Our target is bS16, a protein of the small ribosomal subunit, from Bdellovibrio bacteriovorus. Here is its sequence: MAVVIRLARMGAKHEPKYRVTVADSRRYVTGKFLDILGTYIPSPKGNDKKIELDLAKVEEWIKKGAQPTDRVKHVIKLAQAK

We start from this nanobody: QVQLQESGGGLVQPGGSLRLSCAASGFSDDNYTQYWVRQAPGEGREWVSVINWDGDITYYADSVKGRFTIARDNVKNTLYLLMDSLKSDDTAVYYCAAKPTSFRSYHGKTHWGQGTQVTVSS

The two are predicted to dock like this:
Amino acid sequence: MAVVIRLARMGAKHEPKYRVTVADSRRYVTGKFLDILGTYIPSPKGNDKKIELDLAKVEEWIKKGAQPTDRVKHVIKLAQAK
Amino acid sequence: QVQLQESGGGLVQPGGSLRLSCAASGFSDDNYTQYWVRQAPGEGREWVSVINWDGDITYYADSVKGRFTIARDNVKNTLYLLMDSLKSDDTAVYYCAAKPTSFRSYHGKTHWGQGTQVTVSS
């Protein structure tokens, strides 16, 4: 089984918001996941935070062989630069 | 308050089987991802298996694939770990854990049980 850390779209059609999720890359599932590690809002409004990410849990999943997508790698970099 | 109680551990010979149970109470109106985690003496914790709330996505560590099965009974709020073909290096304290996974709650803490001892020895 291949485990990935990927962005899952949420929010309204014109309000892109993403969950950072842990999922199985080898099966089509109806958008279901094993865990949510955070949120990413590329264009935050009002008091929305651009990034909320549990970096410790991200690291734990990566140690277990989870593969972050390129988009998730970018979000991790942004979270670490704070 | 979420409370988790493991049971079913014990002493078993190599090649034997055990079924662990984790009774849960106090789950809020939320989805929880549930875990079996083990800790052998002098070692860190190892995530053994994970199951989502619906029970249709599962993860197994390579060390237990094909031997262990995770399952959830939604009516009883009980998590199971069926362990077959046990080896001496499966000896550990086994913990169940639960983490809320909704948009409002995913950053909440992971809840842990007290653990149940599994010993595989000839």
């Amino acid at each position: 089984m291949a485990v990935v850390i990927r962005l899952a779209r949420m929010g309204a059609k014109h309000e892109p918001k993403y969950r950072v999720t842990v999922a199985d890359s080898r099966r089509y599932v109806t958008g279901k996941f094993l865990d949510i590690l955070g949120t990413y809002i590329p264009s935050p409004k009002g008091n929305d935070k651009k990034i909320e990410l549990d970096l410790a849990k991200v690291e734990e999943w990566i140690k277990k062989g989870a593969q972050p997508t390129d988009r998730v790698k970018h979000v991790i970099k942004l979270a670490q630069a704070k | 308050q979420v409370q988790l109680q493991e049971s079913g551990g014990g002493l078993v010979q190599p090649g034997g089987s055990l079924r662990l149970s984790c009774a849960a109470s106090g789950f809020s109106d939320d989805n929880y991802t549930q875990y079996w985690v083990r800790q052998a003496p002098g070692e860190g914790r190892e995530w053994v298996s994970v199951i989502n709330w619906d029970g249709d996505i599962t993860y197994y560590a390579d060390s237990v694939k094909g031997r262990f099965t995770i399952a959830r009974d939604n009516v009883k709020n009980t998590l199971y770990l069926l362990m077959d073909s046990l080896k001496s290096d499966d000896t550990a304290v086994y913990y169940c854990a639960a983490k809320p996974t909704s948009f409002r709650s995913y950053h909440g803490k992971t809840h842990w049980g007290q653990g149940t001892q599994v010993t595989v020895s000839s």

Numbering runs sequentially along each chain, rather than by an antibody scheme. The site centres on the target's strand from Leu34 to Thr39, with Lys32 and Phe33 in the preceding loop, Glu52 on another strand, and Lys57, Trp61 and Lys64 on a helix. All the structures and binding outcomes we'll discuss are computed, not measured.

## Mutant 1

We begin with Asp56Trp/Tyr59Val/Lys99Tyr. The binder's Asp56 and Lys99 form salt bridges with target Lys32 and Asp35 respectively, while its Tyr59 rests against target Met1, Val3 and Trp61. This combination is expected to hurt. No reliable pose emerges, plausibly because two charge pairs and an aromatic contact disappear together.

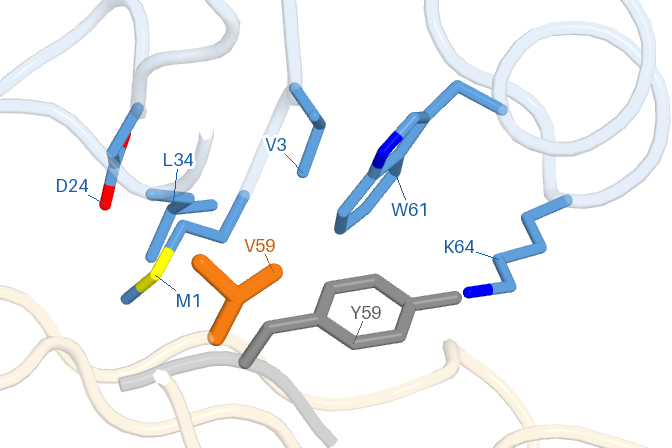
Tyr59Val is shown near target Met1, Val3 and Trp61, with the old side chain gray, the new one orange and target residues blue. Throughout, dashed lines are the polar contacts of just the one model drawn; the text follows the consensus of the predictions, so the two can differ.

## Mutant 2

Next comes Tyr35Phe/Asn52Leu. Tyr35 in CDR1 hydrogen-bonds to target Asp35, and Asn52 in CDR2 grazes target Lys32 through Leu34. The pair is predicted to be deleterious, and its placement is uncertain. Removing polar groups beside the strand may be responsible.

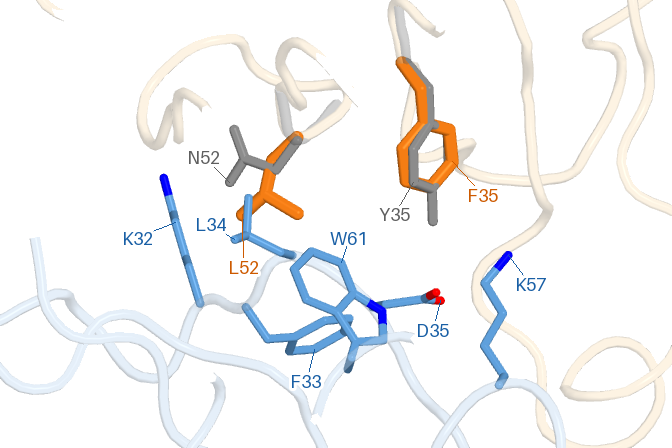
Tyr35Phe/Asn52Leu is overlaid on the earlier pose, beside target Lys32 through Asp35.

## Mutant 3

In CDR3, we try Phe103Gln/Tyr106Thr. Phe103 touches target Met10 and Thr39; Tyr106 lies along target Ile36 through Thr39 and hydrogen-bonds to Glu52. These mutations are expected to hurt. We get no dependable pose, but the polar replacements probably cover this surface poorly.

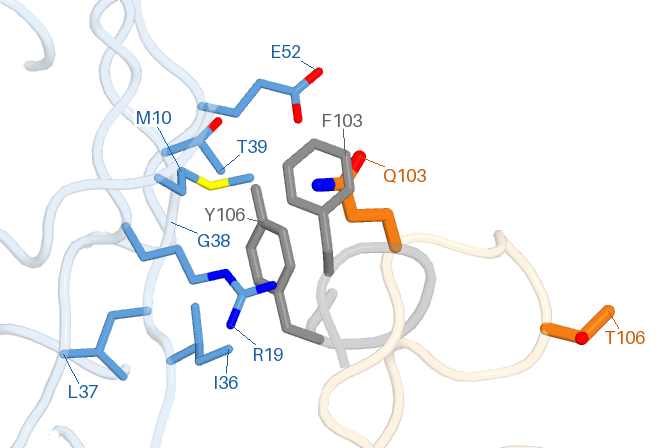
Phe103Gln/Tyr106Thr is overlaid on the earlier pose, near target Met10, Thr39 and Glu52.

## Mutant 4

Thr58Tyr/Thr101Trp/Tyr106Gln replaces that same tyrosine, plus Thr58, which brushes target Met1 and Leu34, and Thr101, which skims target Phe33 through Ile36. The result is predicted to be deleterious. Without a trustworthy pose, we can only suspect the lost ring or crowding by the new ones.

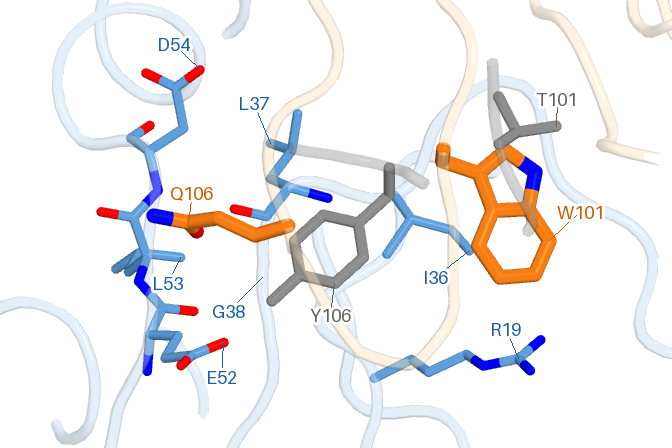
Thr101Trp/Tyr106Gln is overlaid on the earlier pose, near target Ile36, Leu37 and Glu52.

## Mutant 5

What about Phe103Tyr/Tyr106Phe, exchanging the rings that flank target Thr39? This is predicted to be neutral, so the starting design remains the running best. Both rings keep their packing, which suggests that the hydrogen bond to target Glu52 is dispensable.

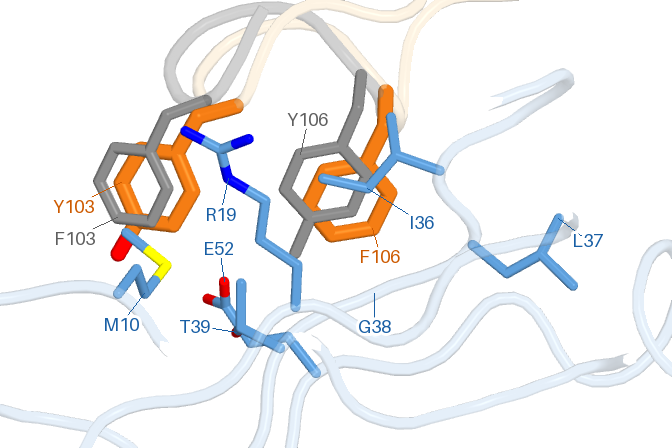
Phe103Tyr/Tyr106Phe appears with target Met10, Thr39 and Glu52.

## Mutant 6

Now take Thr33Val/Lys99Ile. Thr33 hydrogen-bonds to the target backbone at Leu34, and Lys99 does so at Ile36, besides pairing with Asp35. The change is expected to hurt. The binder finds no convincing position, perhaps because the charge pair goes along with both hydrogen bonds.

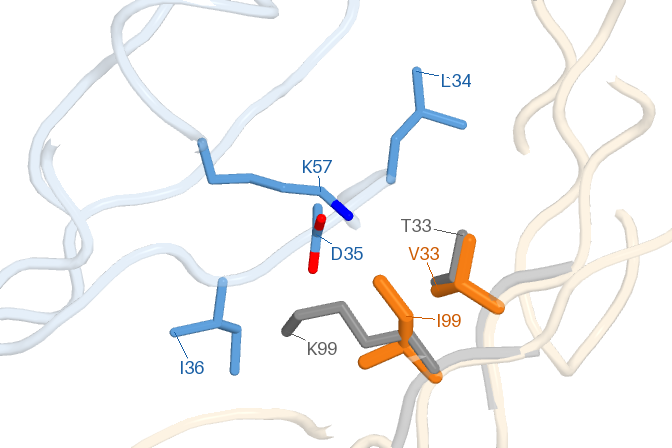
Thr33Val/Lys99Ile is overlaid on the earlier pose, beside target Leu34 through Ile36.

## Mutant 7

Phe103Ile/Tyr106Phe/His107Arg alters both rings near target Thr39, along with a histidine that has no stable partner. It is predicted to be beneficial and becomes the running best. Ile103 meets target Met10 and Arg19, Phe106 stays on the strand, and Arg107 forms a salt bridge with target Glu52. That bridge is a plausible explanation, though it isn't tested alone.

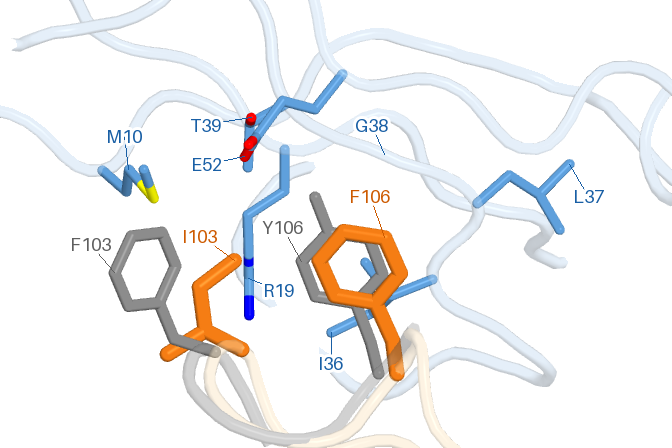
Phe103Ile/Tyr106Phe appears with target Met10, Arg19 and Ile36 through Thr39.

## Mutant 8

On that background we try Tyr59Asp/Thr101Ile. Tyr59 now leans on target Trp61 and Lys64, and Thr101 on target Asp35. Together they are expected to hurt. The pose is unresolved, but a short, charged aspartate seems a poor substitute for a ring against tryptophan.

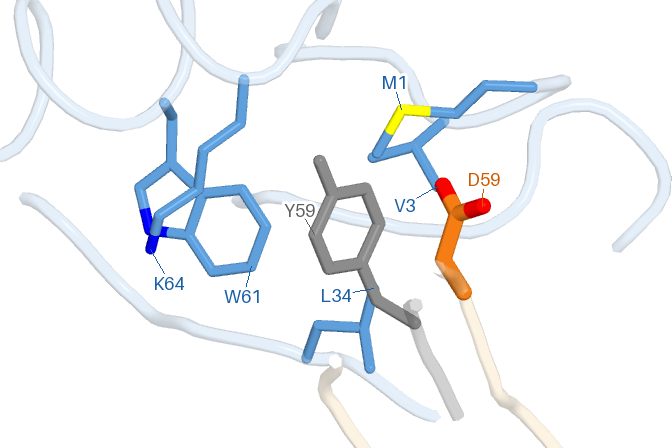
Tyr59Asp is shown near target Trp61 and Lys64.

## Mutant 9

Consider Thr33Leu/Trp53Lys/Thr101Val. The threonines touch target Leu34 and Asp35 respectively, while Trp53 makes no lasting contact. This set is expected to help, and we carry it forward. Leu33 reaches target Leu34, Asp35 and Trp61, Val101 covers target Phe33, Asp35 and Ile36, and Lys53 stays unpartnered. Broader nonpolar packing apparently outweighs the hydrogen bonds lost from binder Thr33 and Tyr35.

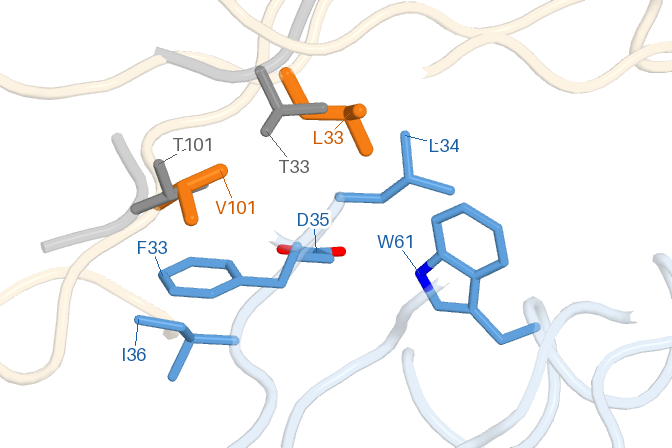
Thr33Leu/Thr101Val appears with target Phe33 through Ile36 and Trp61.

## Mutant 10

Further along CDR3, we make Gly108Ala/Thr110Pro. The glycine has no regular partner, and the threonine only grazes target Lys57. The pair is predicted to be beneficial, giving us a new running best. Ala108 and Phe106 both gain backbone hydrogen bonds to target Lys57. Pro110 makes no persistent contact, so a stiffer loop may be what positions that backbone.

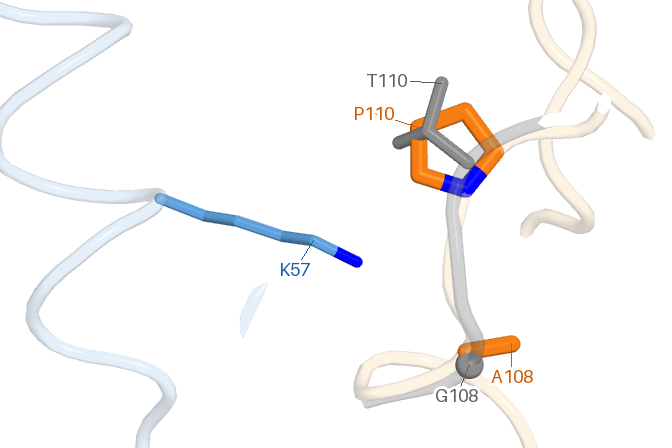
Gly108Ala/Thr110Pro is shown beside target Lys57.

## Mutant 11

Leu33Val/Ala108Gly changes the leucine touching target Leu34, Asp35 and Trp61, and the alanine bonded to target Lys57. This is expected to hurt badly. Val33 reaches only Leu34, and both backbone bonds to Lys57 vanish. Shorter reach and a looser loop probably add up.

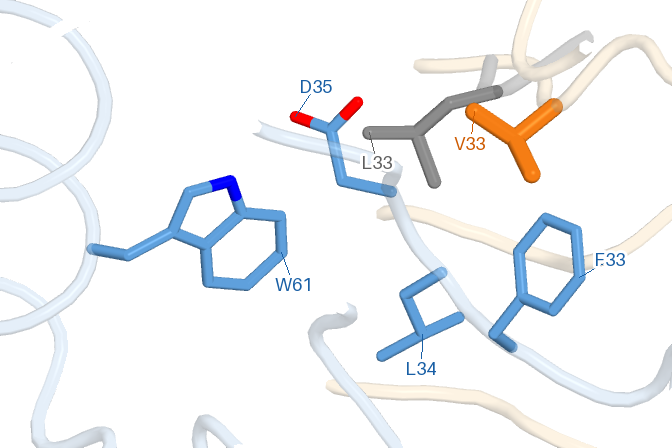
Leu33Val appears with target Leu34, Asp35 and Trp61.

## Mutant 12

In Leu33Val/Lys99Arg/Ser105Asp, that leucine changes along with Lys99, which contacts target Asp35 and Lys57, and Ser105, which has no steady partner. The trio is predicted to be deleterious. Arg99 preserves the lysine's contacts and Asp105 stays free, but Val33 hardly reaches target Leu34, making lost packing the likeliest cause.

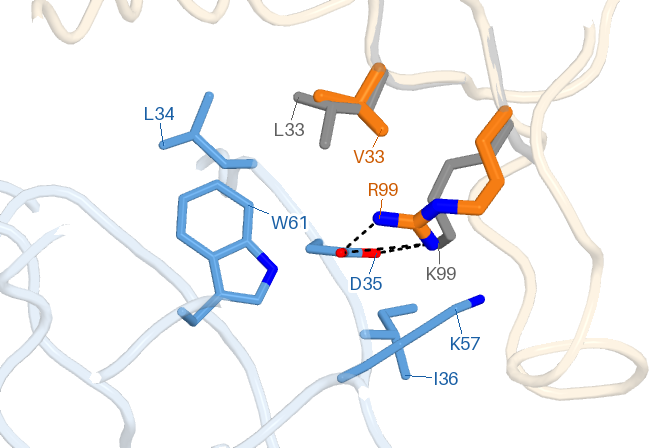
Leu33Val/Lys99Arg is shown near target Leu34, Asp35 and Lys57.

## Mutant 13

We turn to Tyr59Thr/Lys99Asp/Val101Asn. Tyr59 contacts target Met1, Val3 and Lys64, while Lys99 and Val101 converge on target Asp35. The outcome is predicted to be strongly deleterious, with no credible pose. Placing a negative charge opposite Asp35 probably compounds the loss of packing.

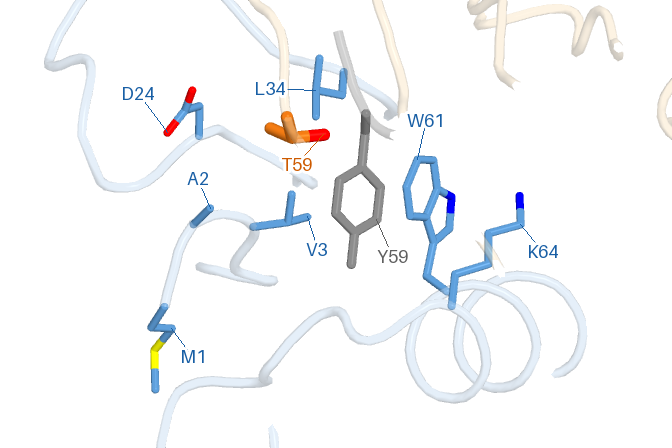
Tyr59Thr appears with target Met1, Val3 and Lys64.

## Mutant 14

Ala108Ser/Pro110Thr revisits the alanine bonded to target Lys57 and the unpartnered proline. It is expected to hurt considerably. Both new residues merely brush Lys57. Serine has the same backbone groups as alanine, so the missing bond points to altered loop shape or flexibility.

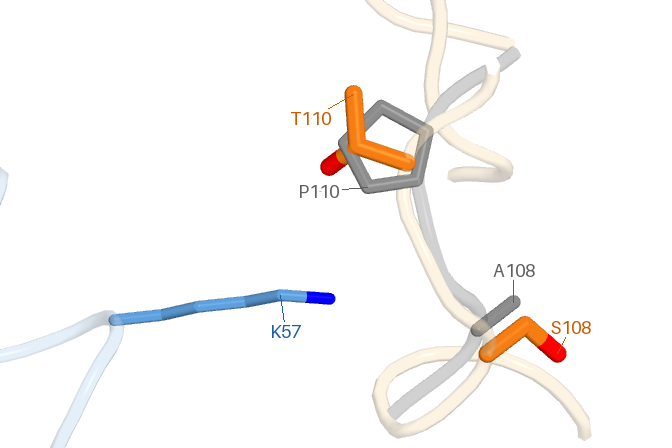
Ala108Ser/Pro110Thr is shown beside target Lys57.

## Mutant 15

Next is Thr58Met/Phe106Ser/Ala108Leu. Thr58 skims target Met1; Phe106 spans target Ile36 through Gly38 and Glu52 through Asp54; Ala108 bonds to target Lys57. This mutant is predicted to be highly deleterious. Met58 still just skims, Ser106 hydrogen-bonds to target Asp54, Leu108 disengages, and binder Lys99 loses its salt bridge. One new polar bond seemingly cannot replace a well-seated CDR3.

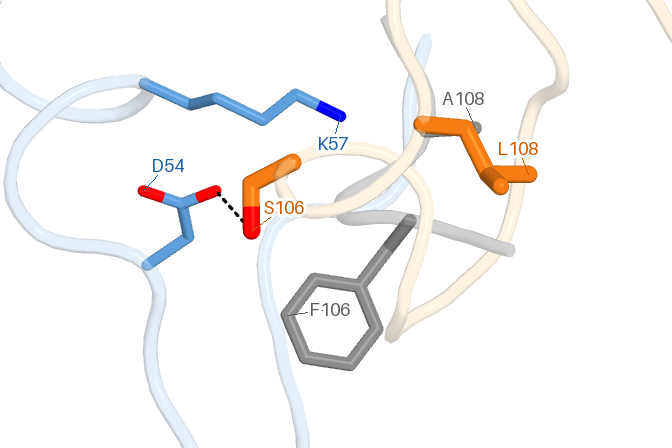
Phe106Ser/Ala108Leu appears near target Asp54 and Lys57, with the old binder overlaid on the new pose.

## Mutant 16

With Leu33Ala/Ile103Pro, we alter the leucine over target Leu34 and the isoleucine against target Met10, Arg19 and Thr39. Doing so is expected to hurt. Ala33 scarcely makes contact, Pro103 sits against target Arg19 and Ile36, and both backbone bonds to target Lys57 disappear. Proline may reshape CDR3 while alanine sacrifices packing.

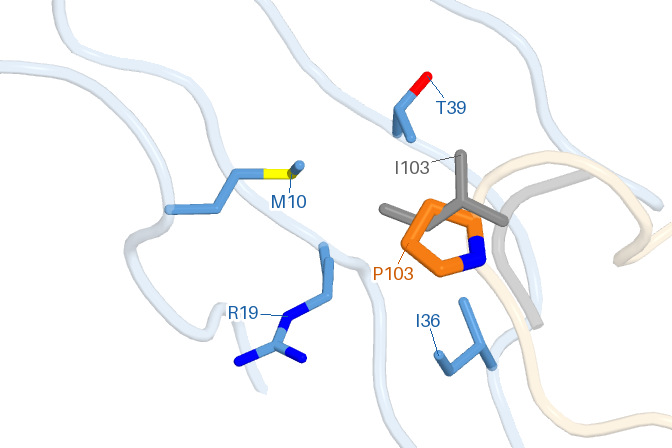
Ile103Pro is shown with target Met10, Arg19, Ile36 and Thr39.

## Mutant 17

Asp29Ser/Lys99Arg changes an unpartnered CDR1 aspartate and the lysine paired with target Asp35. It is predicted to be beneficial, and we keep both mutations. Ser29 remains free, and Arg99 has the lysine's partners. Elsewhere, binder Asn52 gains a hydrogen bond to target Phe33's backbone and binder Lys53 settles against that residue, while binder Leu33 loses its packing. The interface may have shifted, but the contacts don't clearly explain the gain.

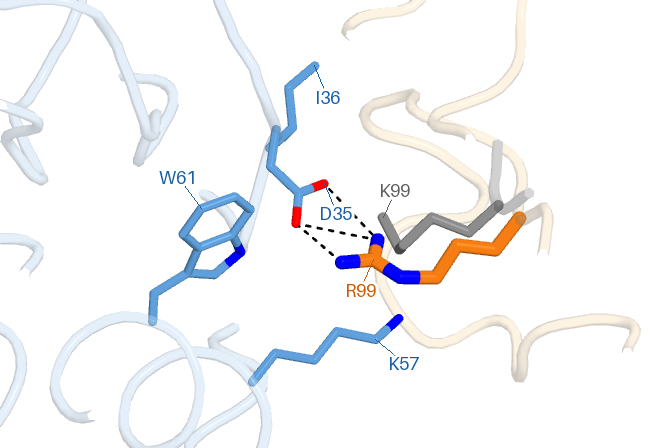
Lys99Arg appears with target Asp35 and Lys57.

## What this target wants

That last mutant is our overall best, with a confidently modelled interface and much better predicted binding than the start: QVQLQESGGGLVQPGGSLRLSCAASGFSSDNYLQYWVRQAPGEGREWVSVINKDGDITYYADSVKGRFTIARDNVKNTLYLLMDSLKSDDTAVYYCAARPVSIRSFRAKPHWGQGTQVTVSS

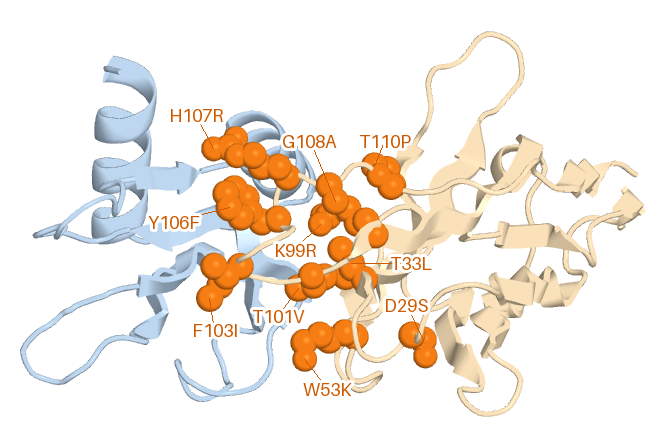
The final complex shows the target in pale blue and the binder in pale orange, with side chains that differ from the start as orange spheres.

Since the mutations came in groups, individual preferences remain inferences. In CDR3, the predictions favor a positive side chain at 99 for target Asp35, valine at 101 against the strand, a sizeable hydrophobic residue at 103 near target Met10, and an aromatic ring at 106. They also favor Ala108 with Pro110, which seem to present the loop's backbone to target Lys57. Arg107 arrived with a gain, though its salt bridge is absent from the final interface.

In CDR2, the favored design keeps Asp56 paired with target Arg27 and Lys32, Ile57 over target Phe33 and Leu34, and Tyr59 against target Met1, Val3, Trp61 and Lys64. At binder position 33, designs with leucine fare better than those with valine or alanine, although its contacts fade at the end.

Finally, the predictions argue against removing the binder's positive charge at 99, trading its rings at 59 or 106 for smaller side chains, or disturbing the alanine and proline late in CDR3.